The target was a bacterial ABM domain-containing protein, and the binder was an antibody Fv.

Target sequence: MECFIFARFHARRGNESAVARALLEVVAPSREEPGCLSIHAFRSTRDPQLFYIHSRWKDEAAFENHAGLPHTVRFVGRVETLIDHPLEVTRAERIG

Starting design: VH: EVQLVQSGAEVKKPGASVKVSCKASGYTLTYDDLYWVRQAPGQGLEWIGEIYPDSGETNFNEKFKSRATLTVDTSTSTAYLELSSLRSEDTAVYYCARDGEHGYWGQGTLVTVSS VL: DIQMTQSPSSLSASVGDRVTITCKASQNNGNGYAWFQQKPGKAPKGLIYSFNKPYSGVPSRFSGSGSGTDFTLTISSLQPEDFATYYCQQYKSLPLTFGQGTKVEIK

In silico complex, binder last:
């Protein structure tokens, strides 16, 4: 069953560009994983400190494999130094 | 099939520079970051640094930061490590490696620094 | 920097033996650990990532386990082609760091 991930990143003031860059650098290799169906990064149009990733995975196992890969693990370590709120990751199913 | 093919062995004198190439085939260099590791004779593995091909952003082990340069030419799918101010302690096999789900490494490039 | 300490530095074993190699990280680094195999004169080859997930094409006799700062590579039934040096690596924190290696010799 397909797995949908909503991730939310709130950049510490002054780190907005660094967060954006980190997001772009993780989505590119993630998109090439066999289990990745789609992945995109977003910035809020009203709050320049607020960013998101939405991704879609073949199943939960594909997402769990992704979460352990070097590009993902290093991305998480990098953004955790740049954000001022805990990283929020929500797994979801499609209802519409 | 993914391959990382490195340039041939080099012999250098102290104070010179060396530039090692790493050509990728079977994938686009813009997918994963690429890192470099060296191994002196009879010793373990030492990380030199990494480059993100899309942005050109680099990170270095502080030991090498003043002497190492990493670049990527995406039109030829080739990454480069340049190490300057060579010393005899820089004698090693230099590897490029891909950071992804397959753990691919180049075959290695022996750089010998001797007077 | 996170130090990775392997033990033993070398071992000898017979074909068919169960072999374990351990690695300790100086700090908890989550699941960001890998194991590599290097045969004489060859580049290292990935065996395990995320402490217990095999890289593609890795024989099932290779497995990883661990928690916290202590991690183990197990070869369930040693084969002649497993003569090599094994390295652990952490890959969450920069600089990336490797253990000093464990040389496995086949009797």
């Amino acid at each position: 069953m397909e797995c949908f991930i909503f991730a939310r990143f709130h950049a510490r003031r002054g780190n907005e560009s660094a967060v954006a860059r980190a997001l772009l650098e993780v989505v590119a290799p993630s998109r090439e994983e066999p289990g990745c169906l789609s992945i995109h990064a977003f910035r809020s149009t009203r709050d320049p400190q607020l960013f998101y990733i939405h991704s879609r995975w073949k199943d939960e196992a594909a997402f769990e494999n992704h979460a352990g890969l070097p590009h993902t693990v290093r991305f998480v370590g990098r953004v955790e130094t740049l954000i001022d709120h805990p990283l929020e990751v929500t797994r979801a199913e499609r209802i519409g | 099939e993914v391959q990382l093919v490195q340039s041939g062995a080099e012999v250098k004198k102290p104070g010179a520079s060396v530039k090692v190439s790493c050509k990728a085939s079977g994938y686009t260099l813009t997918y994963d970051d690429l890192y470099w590791v060296r191994q002196a004779p009879g010793q373990g593995l030492e990380w030199i640094g990494e480059i993100y091909p899309d942005s050109g952003e680099t990170n270095f082990n502080e030991k090498f930061k003043s002497r190492a340069t990493l670049t990527v030419d995406t039109s030829t799918s080739t990454a480069y490590l340049e190490l300057s101010s060579l010393r005899s302690e820089d004698t090693a096999v230099y590897y490029c490696a891909r950071d992804g789900e397959h753990g691919y490494w180049g075959q290695g490039t022996l750089v010998t620094v001797s007077s | 920097d996170i130090q990775m300490t392997q033990s033993p530095s070398s071992l000898s074993a017979s074909v068919g033996d169960r072999v374990t190699i351990t690695c300790k990280a100086s700090q908890n680094n989550g699941n960001g650990y890998a194991w590599f195999q290097q045969k004489p004169g060859k580049a290292p080859k990935g065996l395990i990532y995320s402490f217990n997930k095999p890289y593609s094409g890795v024989p099932s006799r290779f497995s990883g386990s661990g928690s916290g700062t202590d991690f183990t590579l197990t070869i369930s039934s040693l084969q002649p082609e497993d003569f090599a040096t094994y390295y652990c690596q952490q890959y969450k924190s920069l600089p990336l760091t490797f253990g000093q290696g464990t040389k496995v010799e086949i009797k």

The site was mostly helical. One stretch of the target contributed Arg21, Glu25, Ala28, Pro29 and Glu32, while another ran from Glu64 to Arg78, including Gly68, the loop residue Leu69, Pro70, Val73 and Arg74.

Binder residues are marked VH or VL and numbered sequentially along each chain; unmarked numbered residues belong to the target. All structures and effects came from computational prediction, and none was measured. Each variant was compared with its parent, the best design up to that point.

## VL p.Tyr91Ser

The target was predicted to associate far less readily with VL p.Tyr91Ser than with the parent. The tyrosine had hydrogen-bonded to the Gly68 backbone and rested against Pro70 and Val73. Serine left no reliable pose, probably because its short side chain could not span these partners.

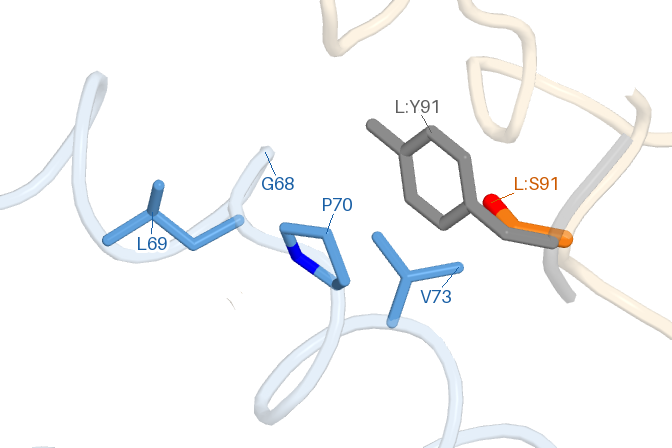
VL p.Tyr91Ser overlaid on the parent's pose near Gly68, Pro70 and Val73, with the old side chain gray, the new one orange and target residues blue. Throughout, dashed lines are the polar contacts of just the one model drawn; some don't hold up in repeat predictions, and the text doesn't count them.

## VH p.Tyr52Phe

Once VH p.Tyr52Phe was introduced, predicted binding became neither appreciably tighter nor weaker. Both rings lay against Glu25, suggesting that the hydroxyl added little. The parent was kept.

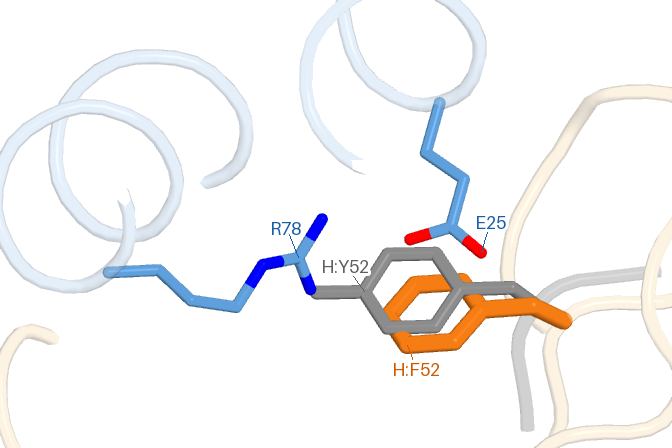
VH p.Tyr52Phe beside Glu25 and Arg78.

## VL p.Tyr91Glu

The computed effect of VL p.Tyr91Glu was severely detrimental, and the complex could not be modelled with confidence. Glutamate presumably suited neither the nonpolar Pro70 and Val73 nor the Gly68 backbone, where the tyrosine had bonded.

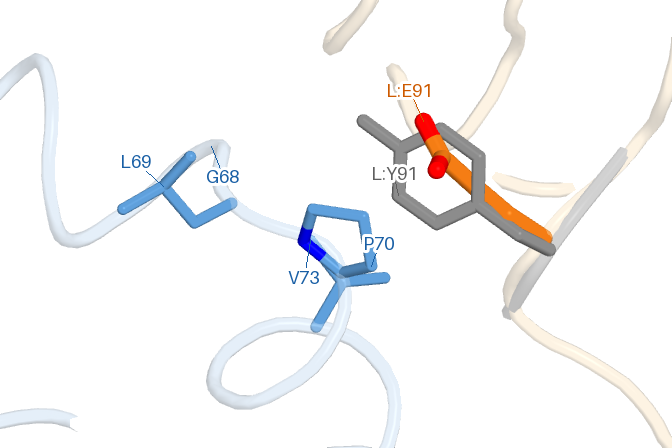
VL p.Tyr91Glu overlaid on the parent's pose near Gly68, Pro70 and Val73.

## VH p.Tyr31Asn and VH p.Asp99Tyr

With VH p.Tyr31Asn and VH p.Asp99Tyr, the binder's predicted hold was stronger, and this variant became the parent. The asparagine added a hydrogen bond to the existing Glu32 contact. At VH 99, a salt bridge to Arg74 gave way to a ring lying against Pro70, His71 and Arg74.

Elsewhere, VL Tyr49 reached Pro70, VL Lys53 hydrogen-bonded to Asn65, and VL Lys92 made a backbone hydrogen bond to Arg74, while VL Leu96 lost touch with Arg74. Broader packing may have outweighed the lost salt bridge, but neither change could be credited alone.

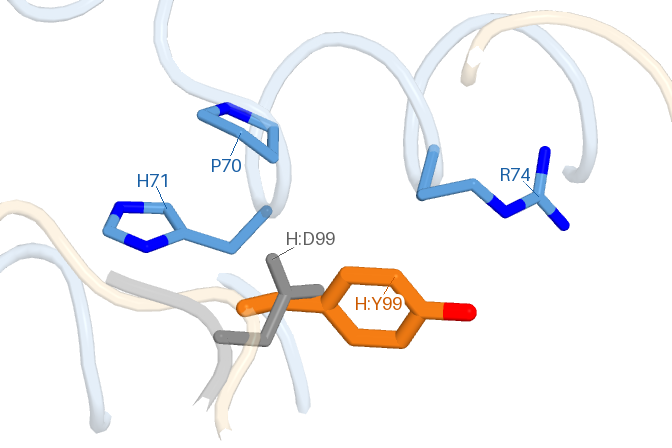
VH p.Asp99Tyr beside Pro70, His71 and Arg74.

## VH p.Ser55His and VL p.Lys53Asn

A binder carrying VH p.Ser55His and VL p.Lys53Asn was expected to underperform the parent. Histidine touched Glu25 without the serine's hydrogen bond, and asparagine only grazed Asn65, to which the lysine had bonded. Either loss could have mattered, and new VL Lys92 contacts with Gly77 and Glu80, the latter a salt bridge, apparently did not compensate.

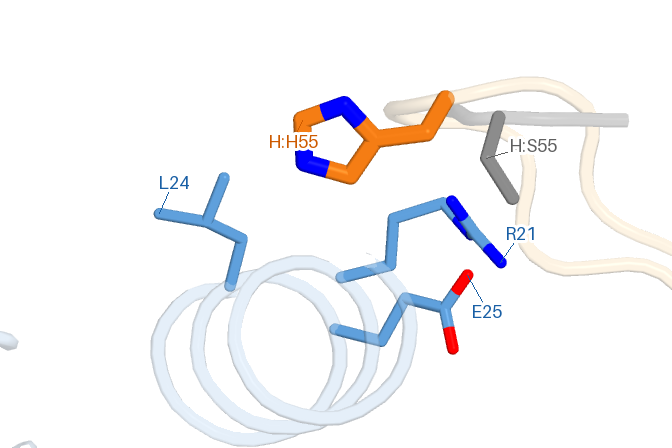
VH p.Ser55His beside Arg21, Leu24 and Glu25.

## VH p.Glu101Trp and VL p.Tyr91Gln

By the model's reckoning, VH p.Glu101Trp with VL p.Tyr91Gln made a weaker binder. Tryptophan met the same Pro34 and Leu69 as the glutamate. Glutamine kept Pro70 but lost Val73 and the Gly68 hydrogen bond, and the bond from VL Lys53 to Asn65 also vanished. These losses plausibly outweighed a few contacts gained elsewhere.

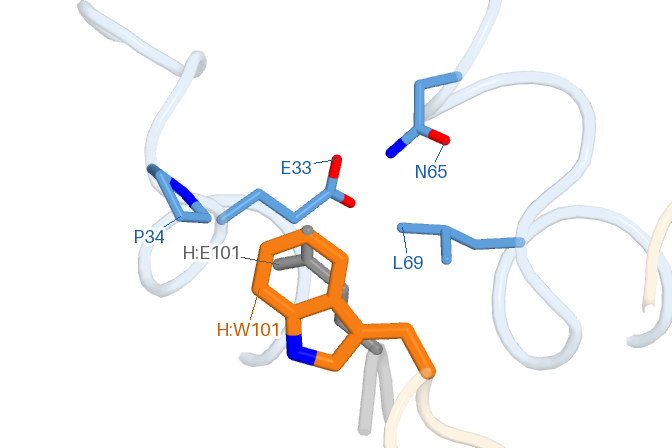
VH p.Glu101Trp beside Glu33, Pro34, Asn65 and Leu69.

## VH p.Gly100Phe and VL p.Leu94Ile

The variant with VH p.Gly100Phe and VL p.Leu94Ile was predicted to associate far less readily, and yielded no trustworthy pose. The glycine had just brushed His71, and the leucine had leaned on Arg74. A ring may have crowded the interface or distorted CDR-H3, although isoleucine's different branching could also have contributed.

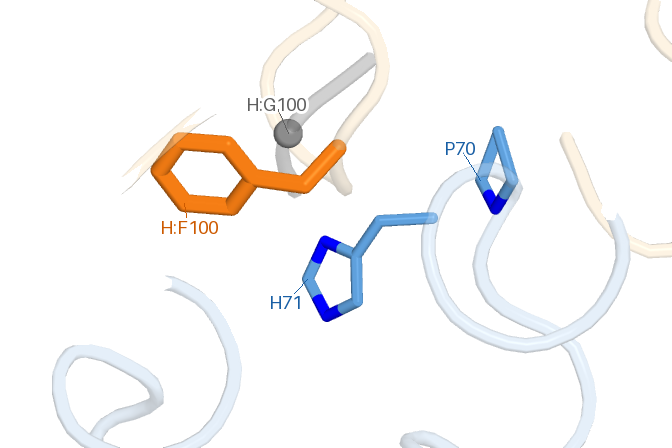
VH p.Gly100Phe overlaid on the parent's pose near Pro70 and His71.

## VH p.Tyr52Phe and VL p.Lys53Ile

Once VH p.Tyr52Phe and VL p.Lys53Ile were introduced, modelled binding became weaker. In this parent the tyrosine touched both Glu25 and Arg78, whereas phenylalanine kept only Arg78. Isoleucine stayed against Asn65 but could not hydrogen-bond to it. The earlier neutral result for phenylalanine made the lysine's loss the likelier cause.

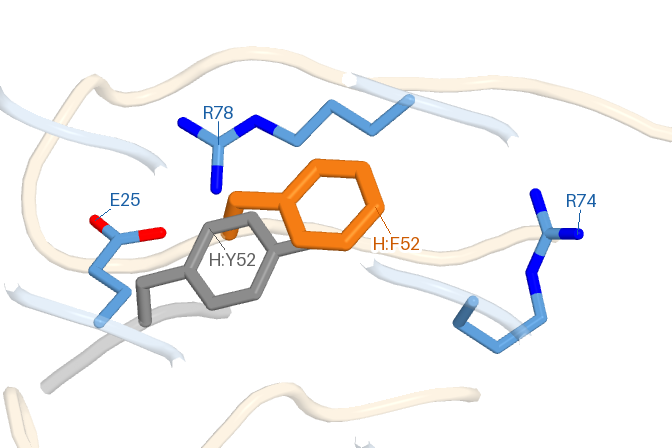
VH p.Tyr52Phe beside Glu25, Arg74 and Arg78.

## VL p.Tyr49Lys

The predicted effect of VL p.Tyr49Lys was strongly detrimental, leaving the binder's placement uncertain. This framework tyrosine had covered Gly68, Leu69 and Pro70. A flexible, charged chain was probably a poor substitute for a flat ring on that nonpolar surface.

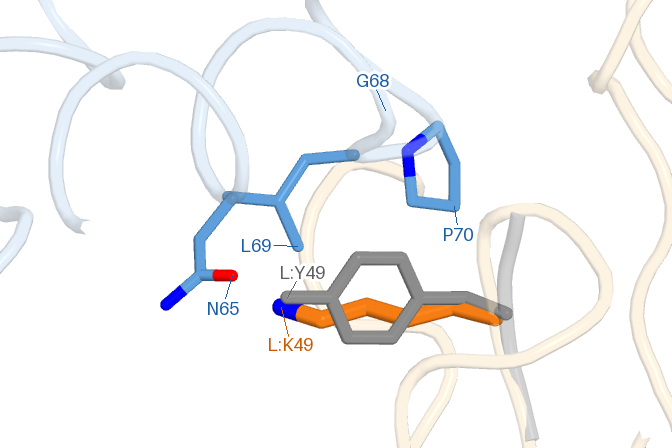
VL p.Tyr49Lys overlaid on the parent's pose near Gly68, Leu69 and Pro70.

## VH p.Asp32Asn and VL p.Tyr91Thr

With VH p.Asp32Asn and VL p.Tyr91Thr, the computed hold was far weaker, and no convincing pose emerged. The aspartate had only skimmed Pro29 and His71, whereas the tyrosine had engaged Gly68, Pro70 and Val73. Earlier results at VL 91 pointed toward the threonine, though the two changes were not separated.

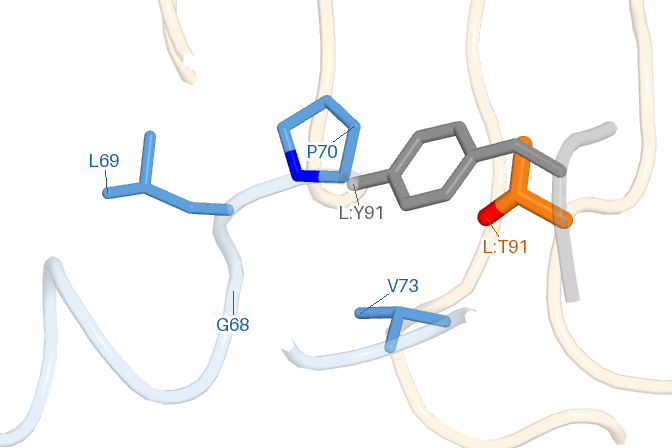
VL p.Tyr91Thr beside Gly68, Pro70 and Val73.

## VH p.Tyr99Glu and VL p.Lys53Glu

As long as it carried VH p.Tyr99Glu and VL p.Lys53Glu, the binder was expected to fall far short of the parent. No dependable pose was found. The changes removed the ring against Pro70, His71 and Arg74 and the amine bonded to Asn65. Aspartate had been tolerated at VH 99 in the starting design, so an acid there seemed unlikely to be the whole explanation.

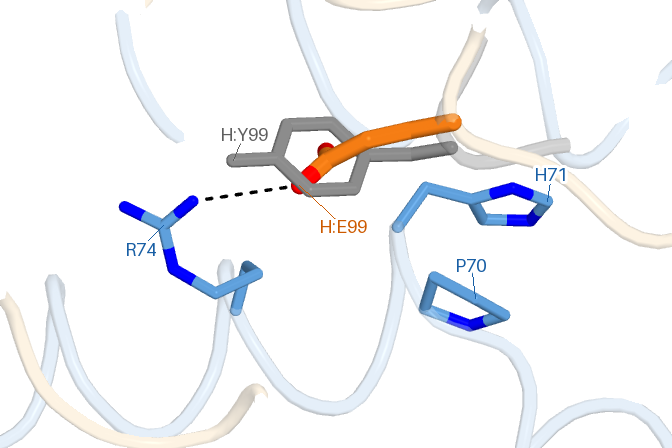
VH p.Tyr99Glu beside Pro70, His71 and Arg74.

## VH p.Tyr52Ala

The model judged VH p.Tyr52Ala a far weaker binder and could not place it securely. A methyl group could hardly replace the ring against Glu25 and Arg78. Together with the phenylalanine results, this suggested that the ring mattered more than its hydroxyl.

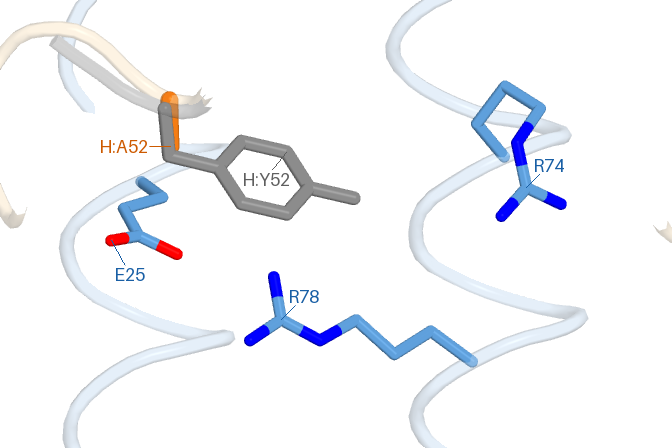
VH p.Tyr52Ala overlaid on the parent's pose near Glu25, Arg74 and Arg78.

## VL p.Lys53Ile

The target was predicted to associate less readily with VL p.Lys53Ile than with the parent. Isoleucine lost the hydrogen bond to Asn65 and made only glancing contact with it and Glu64. Tested alone, this change supported the inference that the position needed lysine's reach and hydrogen-bond donor.

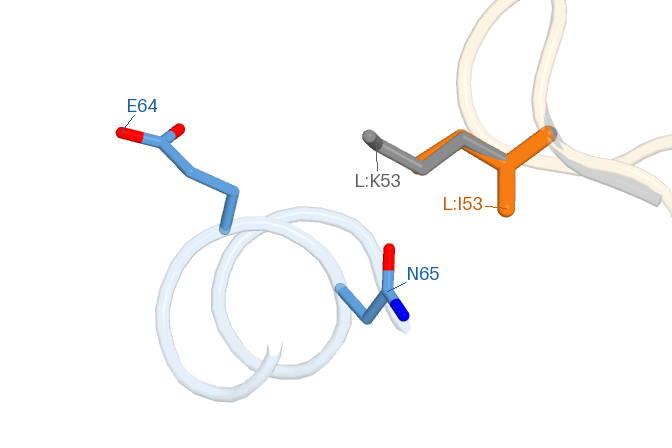
VL p.Lys53Ile beside Glu64 and Asn65.

## VL p.Ser50Val

Once VL p.Ser50Val was introduced, predicted binding became much weaker, with no well-defined pose. The serine had sat against Gly68. Glycine allows a close approach to the target's backbone, which may have left no room for branched valine.

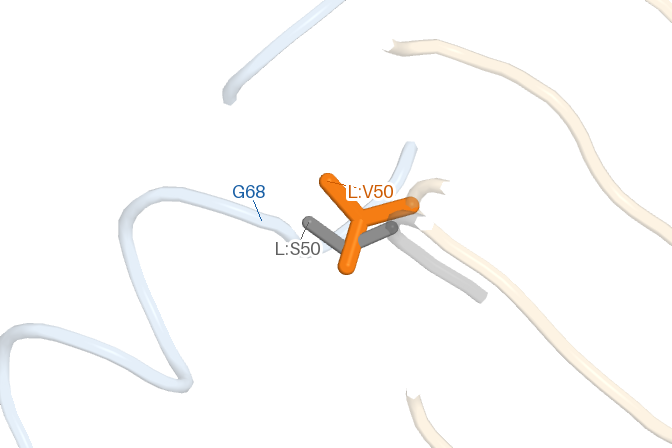
VL p.Ser50Val beside Gly68.

## VH p.Glu101Ser and VL p.Gly32Ala

The computed effect of VH p.Glu101Ser with VL p.Gly32Ala was favorable, and both changes were carried forward. Serine gave up Pro34 but kept Leu69, while alanine reached Val73, where glycine had made no stable contact. Removing a charge from a nonpolar patch and adding a methyl beside valine were both plausible gains, but their shares were unresolved.

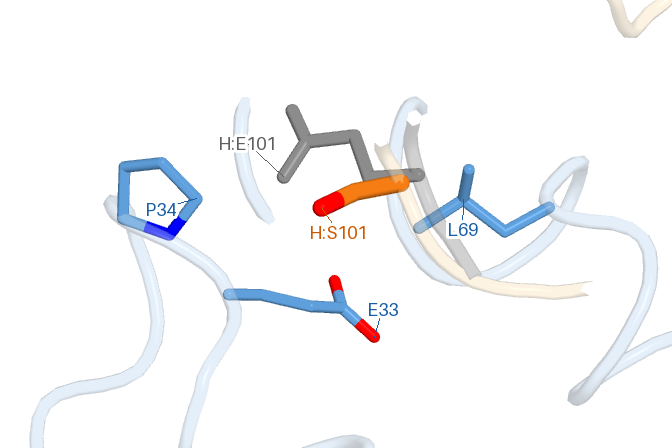
VH p.Glu101Ser beside Glu33, Pro34 and Leu69.

## VH p.Asp32Phe

In the VH p.Asp32Phe variant, the predicted hold was stronger, and the change was kept. The aspartate had sat close to the like-charged Glu32. Phenylalanine instead nestled against Ala28, Pro29 and Glu32, probably both relieving repulsion and covering nonpolar surface, although VH Ser101 lost its Leu69 contact.

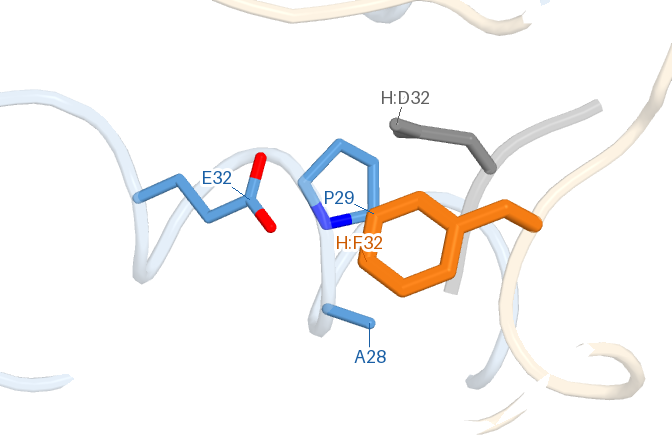
VH p.Asp32Phe beside Ala28, Pro29 and Glu32, with the parent overlaid on the new pose.

## What the predictions favored

The best design combined VH p.Tyr31Asn, p.Asp32Phe, p.Asp99Tyr and p.Glu101Ser with VL p.Gly32Ala. It was predicted to bind far better than the starting design, with a confidently modelled interface.

Final design: VH: EVQLVQSGAEVKKPGASVKVSCKASGYTLTNFDLYWVRQAPGQGLEWIGEIYPDSGETNFNEKFKSRATLTVDTSTSTAYLELSSLRSEDTAVYYCARYGSHGYWGQGTLVTVSS VL: DIQMTQSPSSLSASVGDRVTITCKASQNNGNAYAWFQQKPGKAPKGLIYSFNKPYSGVPSRFSGSGSGTDFTLTISSLQPEDFATYYCQQYKSLPLTFGQGTKVEIK

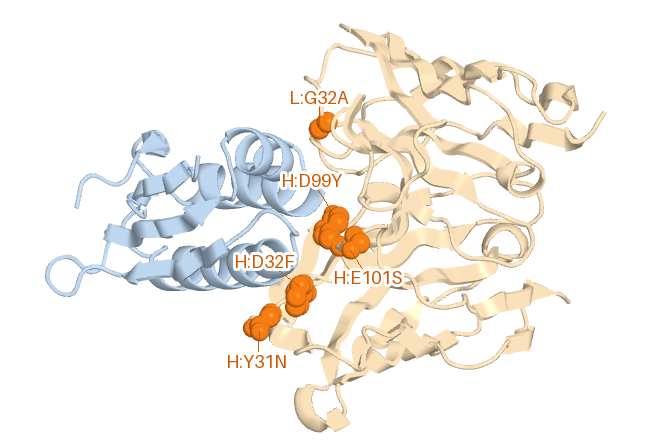
The final complex, with the target pale blue, the binder pale orange and side chains that differ from the start as orange spheres.

The predictions favored aromatic rings against this target's exposed nonpolar surfaces. VL Tyr49, VL Tyr91 and VH Tyr99 surrounded the stretch from Gly68 to Arg74, with VL Tyr91 also bonding to the backbone. VH Phe32 covered Ala28 and Pro29, and a ring at VH 52 lay against Glu25 and Arg78. Small residues suited the closer approaches, with VL Ser50 at Gly68 and VL Ala32 at Val73.

Polar groups complemented this packing. VL Lys53 hydrogen-bonded to Asn65, and the final model held salt bridges from VH Glu50 to Arg74, VH Glu57 to Arg78 and VH Arg98 to Glu32, although those three were never varied.

The predictions argued against giving up the rings at VL 49, VL 91 or VH 52, replacing VL Lys53, adding bulk at VL 50 and possibly VH 100, or leaving an acid at VH 32 beside the target's Glu32.